A nanobody against a UspA domain-containing protein

The target is a UspA domain-containing protein from Actinomycetota.

Target sequence: MMNRIFVAVDDSSPALAAATFAIRLVLEQPAELHFVTINEPGRDSDIILRYVSSLAADAGVAASVEKCDGDHPFDALLVAAQLWKADLIIMGRSDMRRPGQPYVGSQTEHLLEFTHLPVLVVPDPEKSPQ

Starting nanobody, numbered sequentially rather than by an antibody scheme: QVQLVESGGGSVQAGGSLRLSCAASGSTFNIGVMGWYRQAPGKQRELVAAIFSDGDPDYADFVKGRFTISRDNAKNTVYLQMNSLKPEDTAVYYCKAFKPSPSSPDIIYLYWGQGTQVTVSS

Predicted starting complex, target first:
């Protein structure tokens, strides 16, 4: 049962789509929602977490937030999901791609290789083949 | 469709001031967050300041009270008043906006401006 939903976010369209998707899931079936971002130098971690939290609050959904530190950011995300006891990880699909080919992205591929949790990958709603 | 146009860049001496403007045009209803980023040669693009639709600002630590962001929601324009400029503030400054789709509120659009150059000479 999906009781604890862990959402990895950044300032990209797919990550924001993942956040809105997760909010919709919690509205239909209540669960605990946790937004996590990588805390990197020169990045706006606080603004991203504040924005997705405001989207959740506007929808009437409670959410917690976390910034992950570490030398290996994807391993830090996996550890954070385990420590938070996530049932499900939601993340966006990377936009690095070859034209006309579906691509999951290196960040998503790394997570999928090393997690035993279910992972839901949300595509970029703005991207279409052209 | 939203277009962001920056203006107000230029060259100043250290200690000087500049005011940047970023005007959003097109389908600009309900732009949620607007902000300024900068990129110096050989460096990563970094946040300078952002402002939410309720007027609440957020600043990078390096700003240290030198810059002030403000927003005119009627004009969909964000301003960055930059005072006490230092040579390390030299960069291209980019405007960014997050906008929910009016027809599909689950979709958030990200828009970037073309950038405006700020040069601070010692």
């Amino acid at each position: 049962m999906m009781n604890r939903i862990f959402v990895a976010v950044d300032d990209s369209s797919p990550a924001l789509a993942a956040a809105t998707f997760a909010i919709r899931l919690v509205l239909e079936q209540p669960a605990e929602l946790h937004f996590v971002t990588i805390n990197e130098p020169g990045r706006d971690s606080d603004i991203i977490l504040r924005y997705v939290s405001s989207l959740a609050a506007d929808a009437g959904v409670a959410a917690s937030v976390e910034k992950c530190d570490g030398d290996h950011p994807f391993d830090a995300l996996l550890v954070a999901a385990q420590l938070w006891k996530a049932d499900l990880i939601i993340m966006g699909r990377s936009d690095m791609r070859r034209p006309g080919q579906p691509y999951v992205g290196s960040q998503t591929e790394h997570l999928l290789e090393f997690t035993h949790l279910p992972v839901l990958v949300v595509p970029d709603p703005e991207k279409s083949p052209q | 469709q939203v277009q962001l146009v920056e203006s107000g860049g230029g060259s100043v001496q250290a200690g000087g001031s500049l005011r940047l403007s970023c005007a959003a045009s097109g389908s600009t209803f309900n732009i949620g967050v607007m902000g300024w980023y900068r990129q110096a040669p050989g460096k990563q693009r970094e946040l300078v300041a952002a402002i939410f639709s309720d007027g609440d600002p957020d600043y990078a630590d390096f700003v240290k009270g030198r810059f002030t962001i403000s927003r005119d929601n009627a004009k969909n324009t964000v301003y960055l008043q930059m005072n006490s400029l230092k040579p390390e503030d030299t960069a291209v400054y980019y405007c960014k906006a997050f906008k929910p789709s009016p027809s599909s509120p689950d979709i958030i659009y990200l828009y970037w401006g073309q950038g405006t150059q700020v040069t601070v000479s010692s």

All structures and binding outcomes here are computed predictions, with no measurements behind them.

The first trial makes the swap V33I in the nanobody's CDR1, and the design ranks worse. Isoleucine adds a carbon to an already branched side chain. Neither version is placed reliably on the target, so contacts cannot explain the difference. The starting design remains the parent, the best so far and the basis for the next swap.

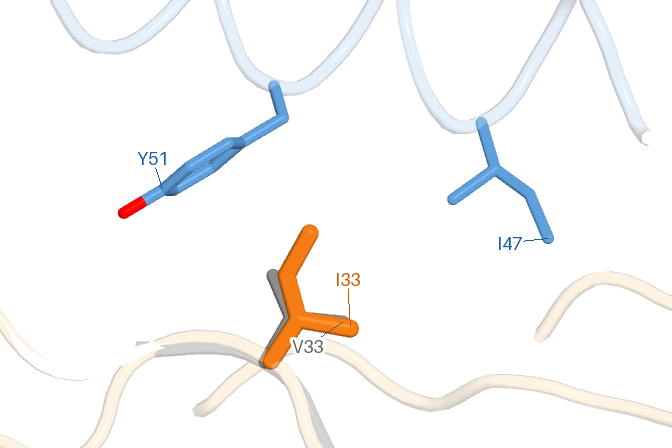
V33I is shown with target Ile47 and Tyr51, with the old side chain in gray, the new one in orange and target residues in blue. The close-ups each come from a single predicted structure, whose polar contacts are dashed; the text goes by what most predictions agree on, which may be fewer bonds.

With A50F in CDR2, predicted affinity decreases. A methyl group gives way to a bulky aromatic ring, but the binding geometry is uncertain before and after, leaving the cause open. Ala50 stays.

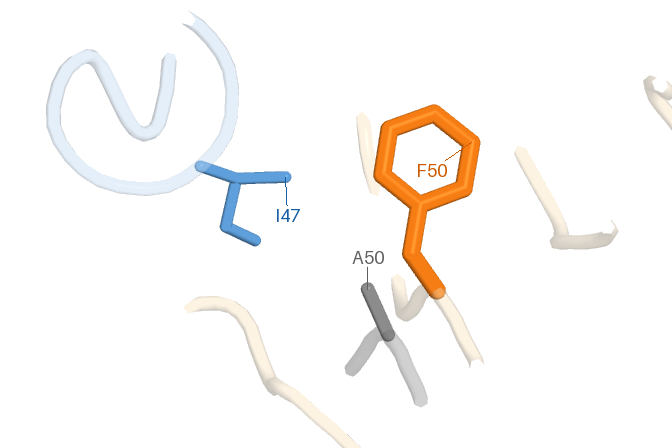
A50F is shown with target Ile47.

P100R, in CDR3, is expected to enhance affinity. The nanobody now takes up a credible position, with Arg100 resting against target Leu55. Arginine's long aliphatic stem can cover a hydrophobic residue, and removing proline also frees the loop backbone; either could contribute. This design becomes the parent.

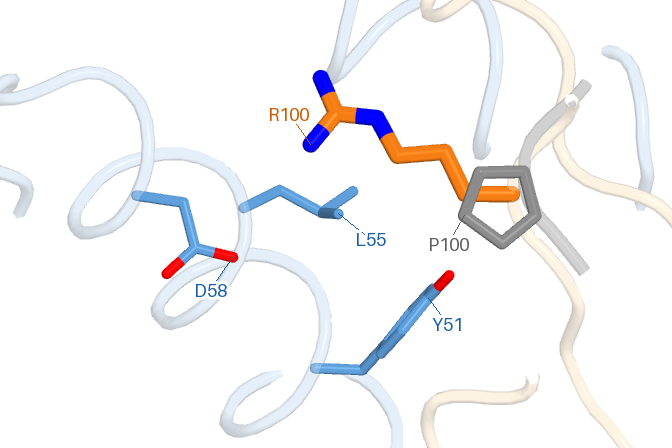
P100R is shown with target Tyr51, Leu55 and Asp58.

The next trial, D106G in CDR3, ranks far worse. In the parent, Asp106 lies against target Thr20 and Arg24, hydrogen bonding to the first through its backbone and forming a salt bridge with the second. With glycine, the complex has no well-defined arrangement. Lost charge and added flexibility are both plausible causes, and Asp106 is kept.

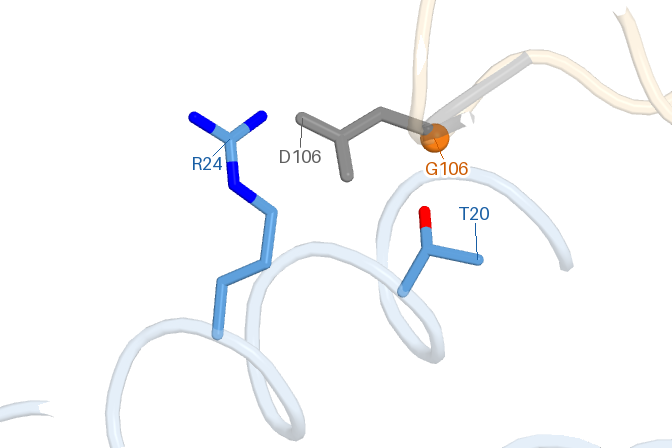
D106G is shown with target Thr20 and Arg24.

Predicted affinity falls sharply with A50V. The parent's CDR2 Ala50 touches target Ile47, whereas the valine variant cannot be placed with confidence. Since phenylalanine also fared worse here, the likely reading is that Ile47 leaves room for only a small side chain. The swap is dropped.

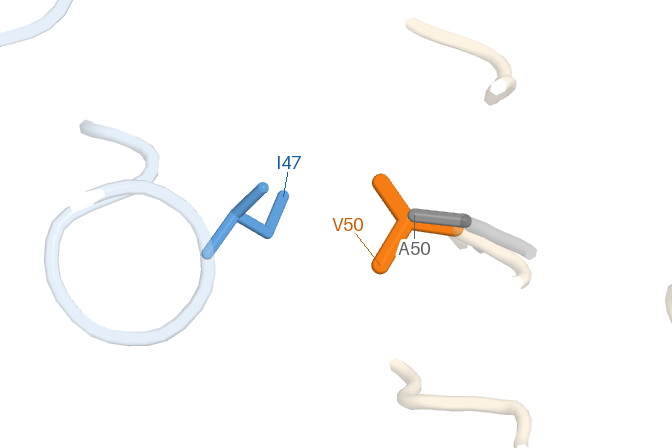
A50V is shown with target Ile47.

D106E leaves predicted affinity essentially unchanged. The longer glutamate retains the backbone hydrogen bond to target Thr20, but loses aspartate's packing and its salt bridge to Arg24. That particular ion pair therefore seems dispensable, although a negative charge in the vicinity may still help. The parent keeps aspartate.

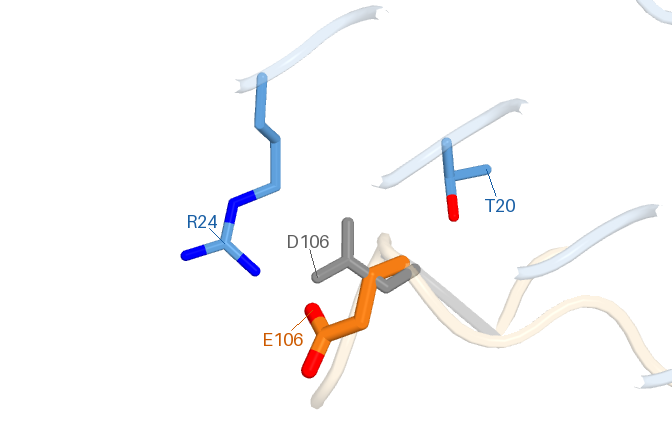
D106E is shown with target Thr20 and Arg24.

Under D106L, the modelled interface deteriorates severely. Leucine is close to aspartate in shape but is nonpolar, and the links to target Thr20 and Arg24 give way to an uncertain placement. Taken with glycine and glutamate, this suggests that position 106 needs an acidic, or at least polar, side chain. Leucine is not retained.

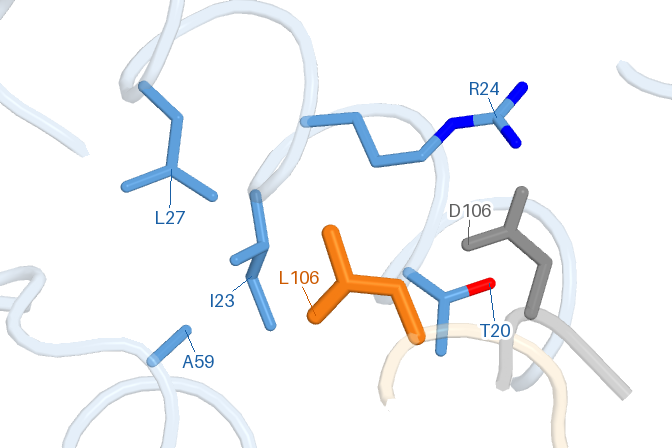
D106L is shown with target Thr20, Ile23, Arg24, Leu27 and Ala59.

F98W, also in CDR3, increases predicted affinity. Phe98 contacts target Leu16 and Tyr51; tryptophan keeps these partners and extends to Asp11, Ile47 and Ile48. Its broader ring appears to fill this largely hydrophobic patch more completely. Elsewhere, nanobody Glu46 meets target Gly42, nanobody Leu47 forms a backbone-to-backbone hydrogen bond with that glycine, and nanobody Asp54 gains a salt bridge to target Arg50. Trp98 is carried forward in the new parent.

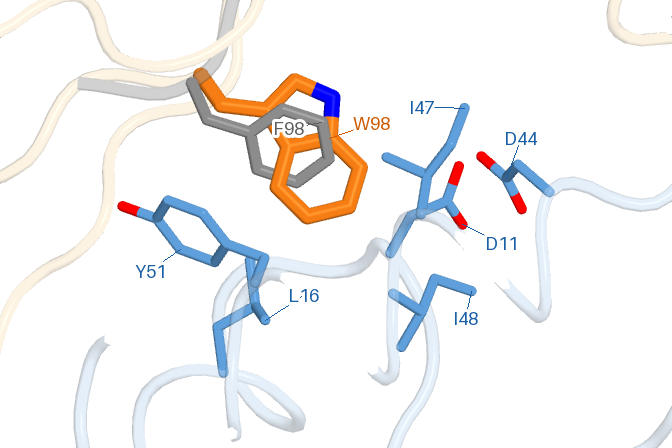
F98W is shown with target Asp11, Leu16, Asp44, Ile47, Ile48 and Tyr51.

The CDR3 swap I108K is expected to reduce affinity. Ile108 nestles among target Leu16, Thr20, Tyr51 and Leu55, whereas lysine lies against Glu126 in a shifted complex, probably because a charge is poorly accommodated in that mostly nonpolar site. New interactions appear between nanobody Asp58 and target Arg50, Trp98 and target Asp11, and the Lys99 backbone and target Tyr51. The framework, however, loses its hold on target Gly42 and the contact of Leu47 with target Asp44. The parent is unchanged.

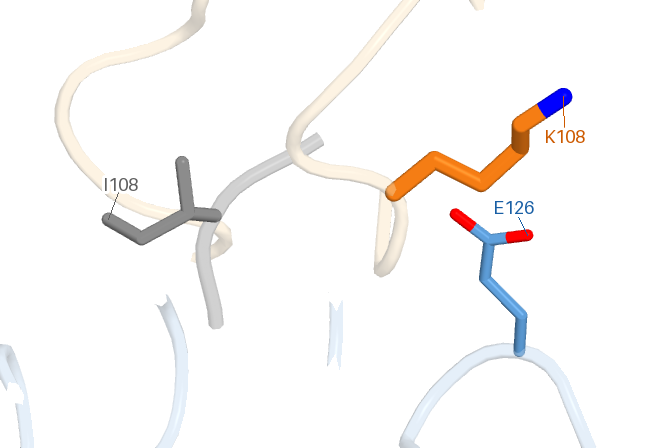
I108K is shown with target Glu126, with the old binder laid onto the new pose.

With S104V in CDR3, the modelled interface improves greatly. Ser104 has no persistent partner, while valine leans on target Arg24, and the neighbouring nanobody Pro105 now settles against target Thr20 and Phe21. An arginine offers a nonpolar stem as well as a charge, and valine may use it to seat this stretch of loop on the helix. The variant takes over as parent.

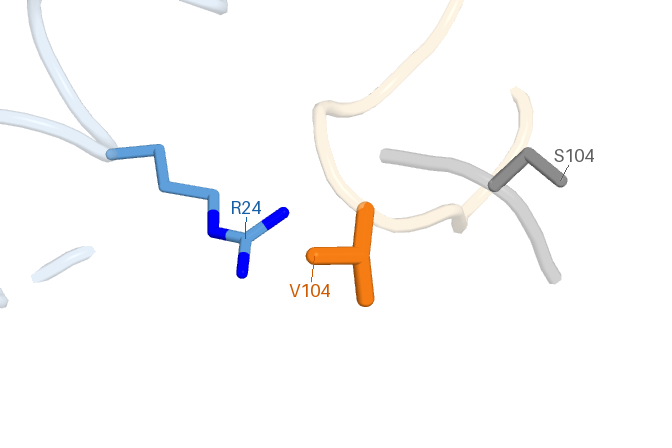
S104V is shown with target Arg24, with the old binder laid onto the new pose.

D56E, in CDR2, ranks about level with the parent. Asp56 both touches target Arg50 and forms a salt bridge with it; glutamate keeps the contact without the bridge. The exact pairing seems to matter little so long as the residue remains acidic and nearby. Asp56 stays.

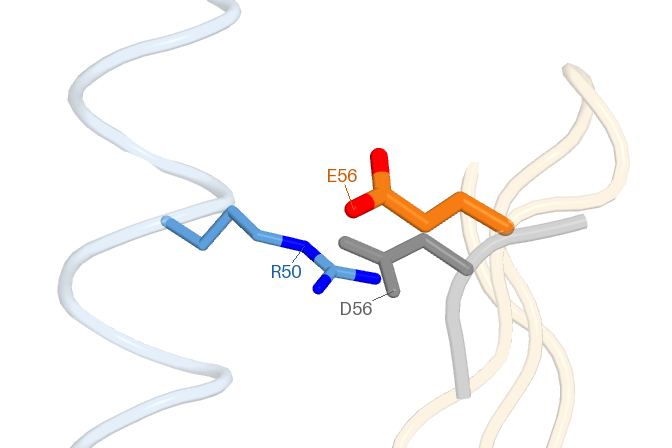
D56E is shown with target Arg50.

Predicted affinity decreases with Y109M in CDR3. Tyr109 only grazes target Glu126, and methionine makes fuller contact with it, so the contacts do not account for the loss. The aromatic ring might instead support the loop's own shape. Tyrosine is retained.

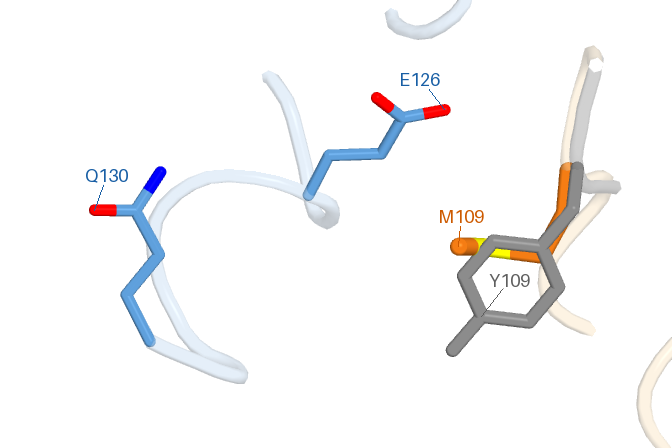
Y109M is shown with target Glu126 and Gln130.

P57D in CDR2 makes no appreciable difference to predicted affinity. Pro57 has no lasting contact with the target, and aspartate merely brushes target Arg50. The new charge is complementary but apparently too peripheral to help, and the parent stands.

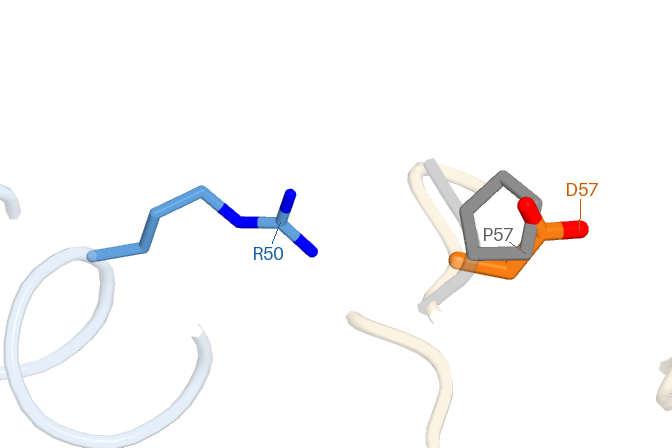
P57D is shown with target Arg50.

I108L ranks far worse. Isoleucine's fit among target Leu16, Thr20, Tyr51 and Leu55 is replaced by a complex with no reliable geometry. Leucine has the same size and similar hydrophobicity, but branches one carbon farther from the backbone. Together with the lysine result, this suggests that the site selects for shape as well as nonpolar character. Ile108 is kept.

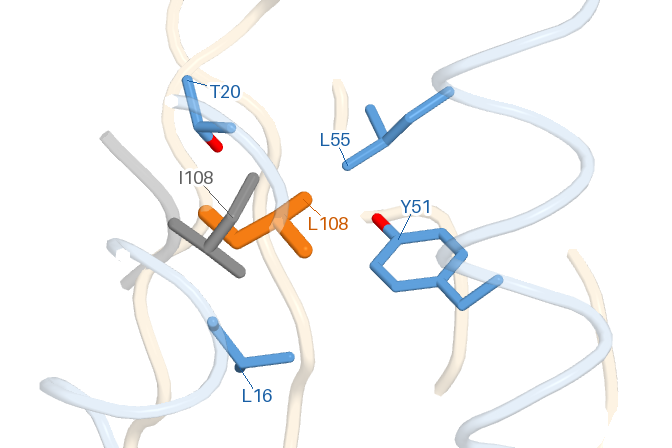
I108L is shown with target Leu16, Thr20, Tyr51 and Leu55.

R100Y is expected to reduce affinity substantially. Tyrosine contacts target Leu55 just as arginine does, but farther along CDR3, Val104 leaves target Arg24 and Pro105 leaves target Thr20 and Phe21. Nanobody Asp106 regains its salt bridge to Arg24, which does not compensate. Arginine, being more flexible than tyrosine or the original proline, may let the loop reach both Leu55 and the helix bearing Arg24. The swap is rejected.

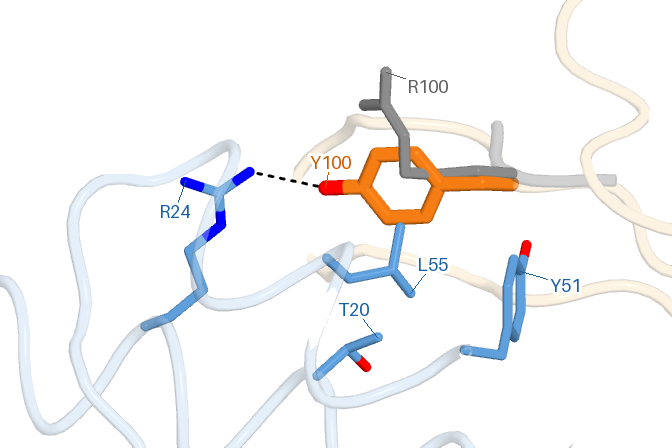
R100Y is shown with target Thr20, Arg24, Tyr51 and Leu55.

The best design overall combines P100R, F98W and S104V, all in CDR3. It ranks far better than the start, and its interface is predicted with moderate confidence.

Final sequence: QVQLVESGGGSVQAGGSLRLSCAASGSTFNIGVMGWYRQAPGKQRELVAAIFSDGDPDYADFVKGRFTISRDNAKNTVYLQMNSLKPEDTAVYYCKAWKRSPSVPDIIYLYWGQGTQVTVSS

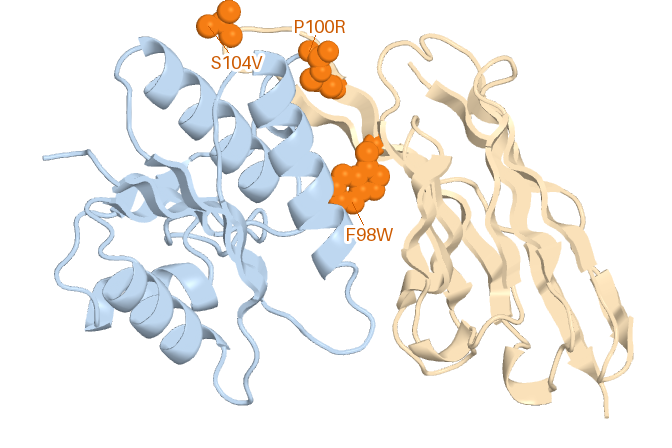
The final complex is shown with the target in pale blue, the nanobody in pale orange and the side chains that differ from the start as orange spheres.

The predictions favor a binder that closely covers the target's helical surface around Leu16, Thr20, Ile47, Tyr51 and Leu55. In the nanobody, this means a broad aromatic ring at 98, isoleucine specifically at 108, and arginine at 100. They also favor valine at 104, which lies on target Arg24 while Pro105 meets target Thr20 and Phe21. Position 106 does best with an acid, either aspartate or glutamate, and its backbone hydrogen bonds to target Thr20. Around target Ile47, Arg50 and Tyr51, the model uses nanobody Val33, a small Ala50, Phe52 and an acid at 56. Further support comes from nanobody Tyr37 hydrogen bonding to target Asp44, Leu47 pairing with the backbone of target Gly42, and Lys96 forming a salt bridge with target Asp11, though these positions are not varied.

The predictions disfavor extra bulk at nanobody positions 33 and 50, lysine or even leucine at 108, glycine or leucine at 106, tyrosine at 100 and methionine at 109. On this target, the modelled gains come chiefly with well-fitted packing by CDR3, and an added salt bridge does not make up for disturbing it.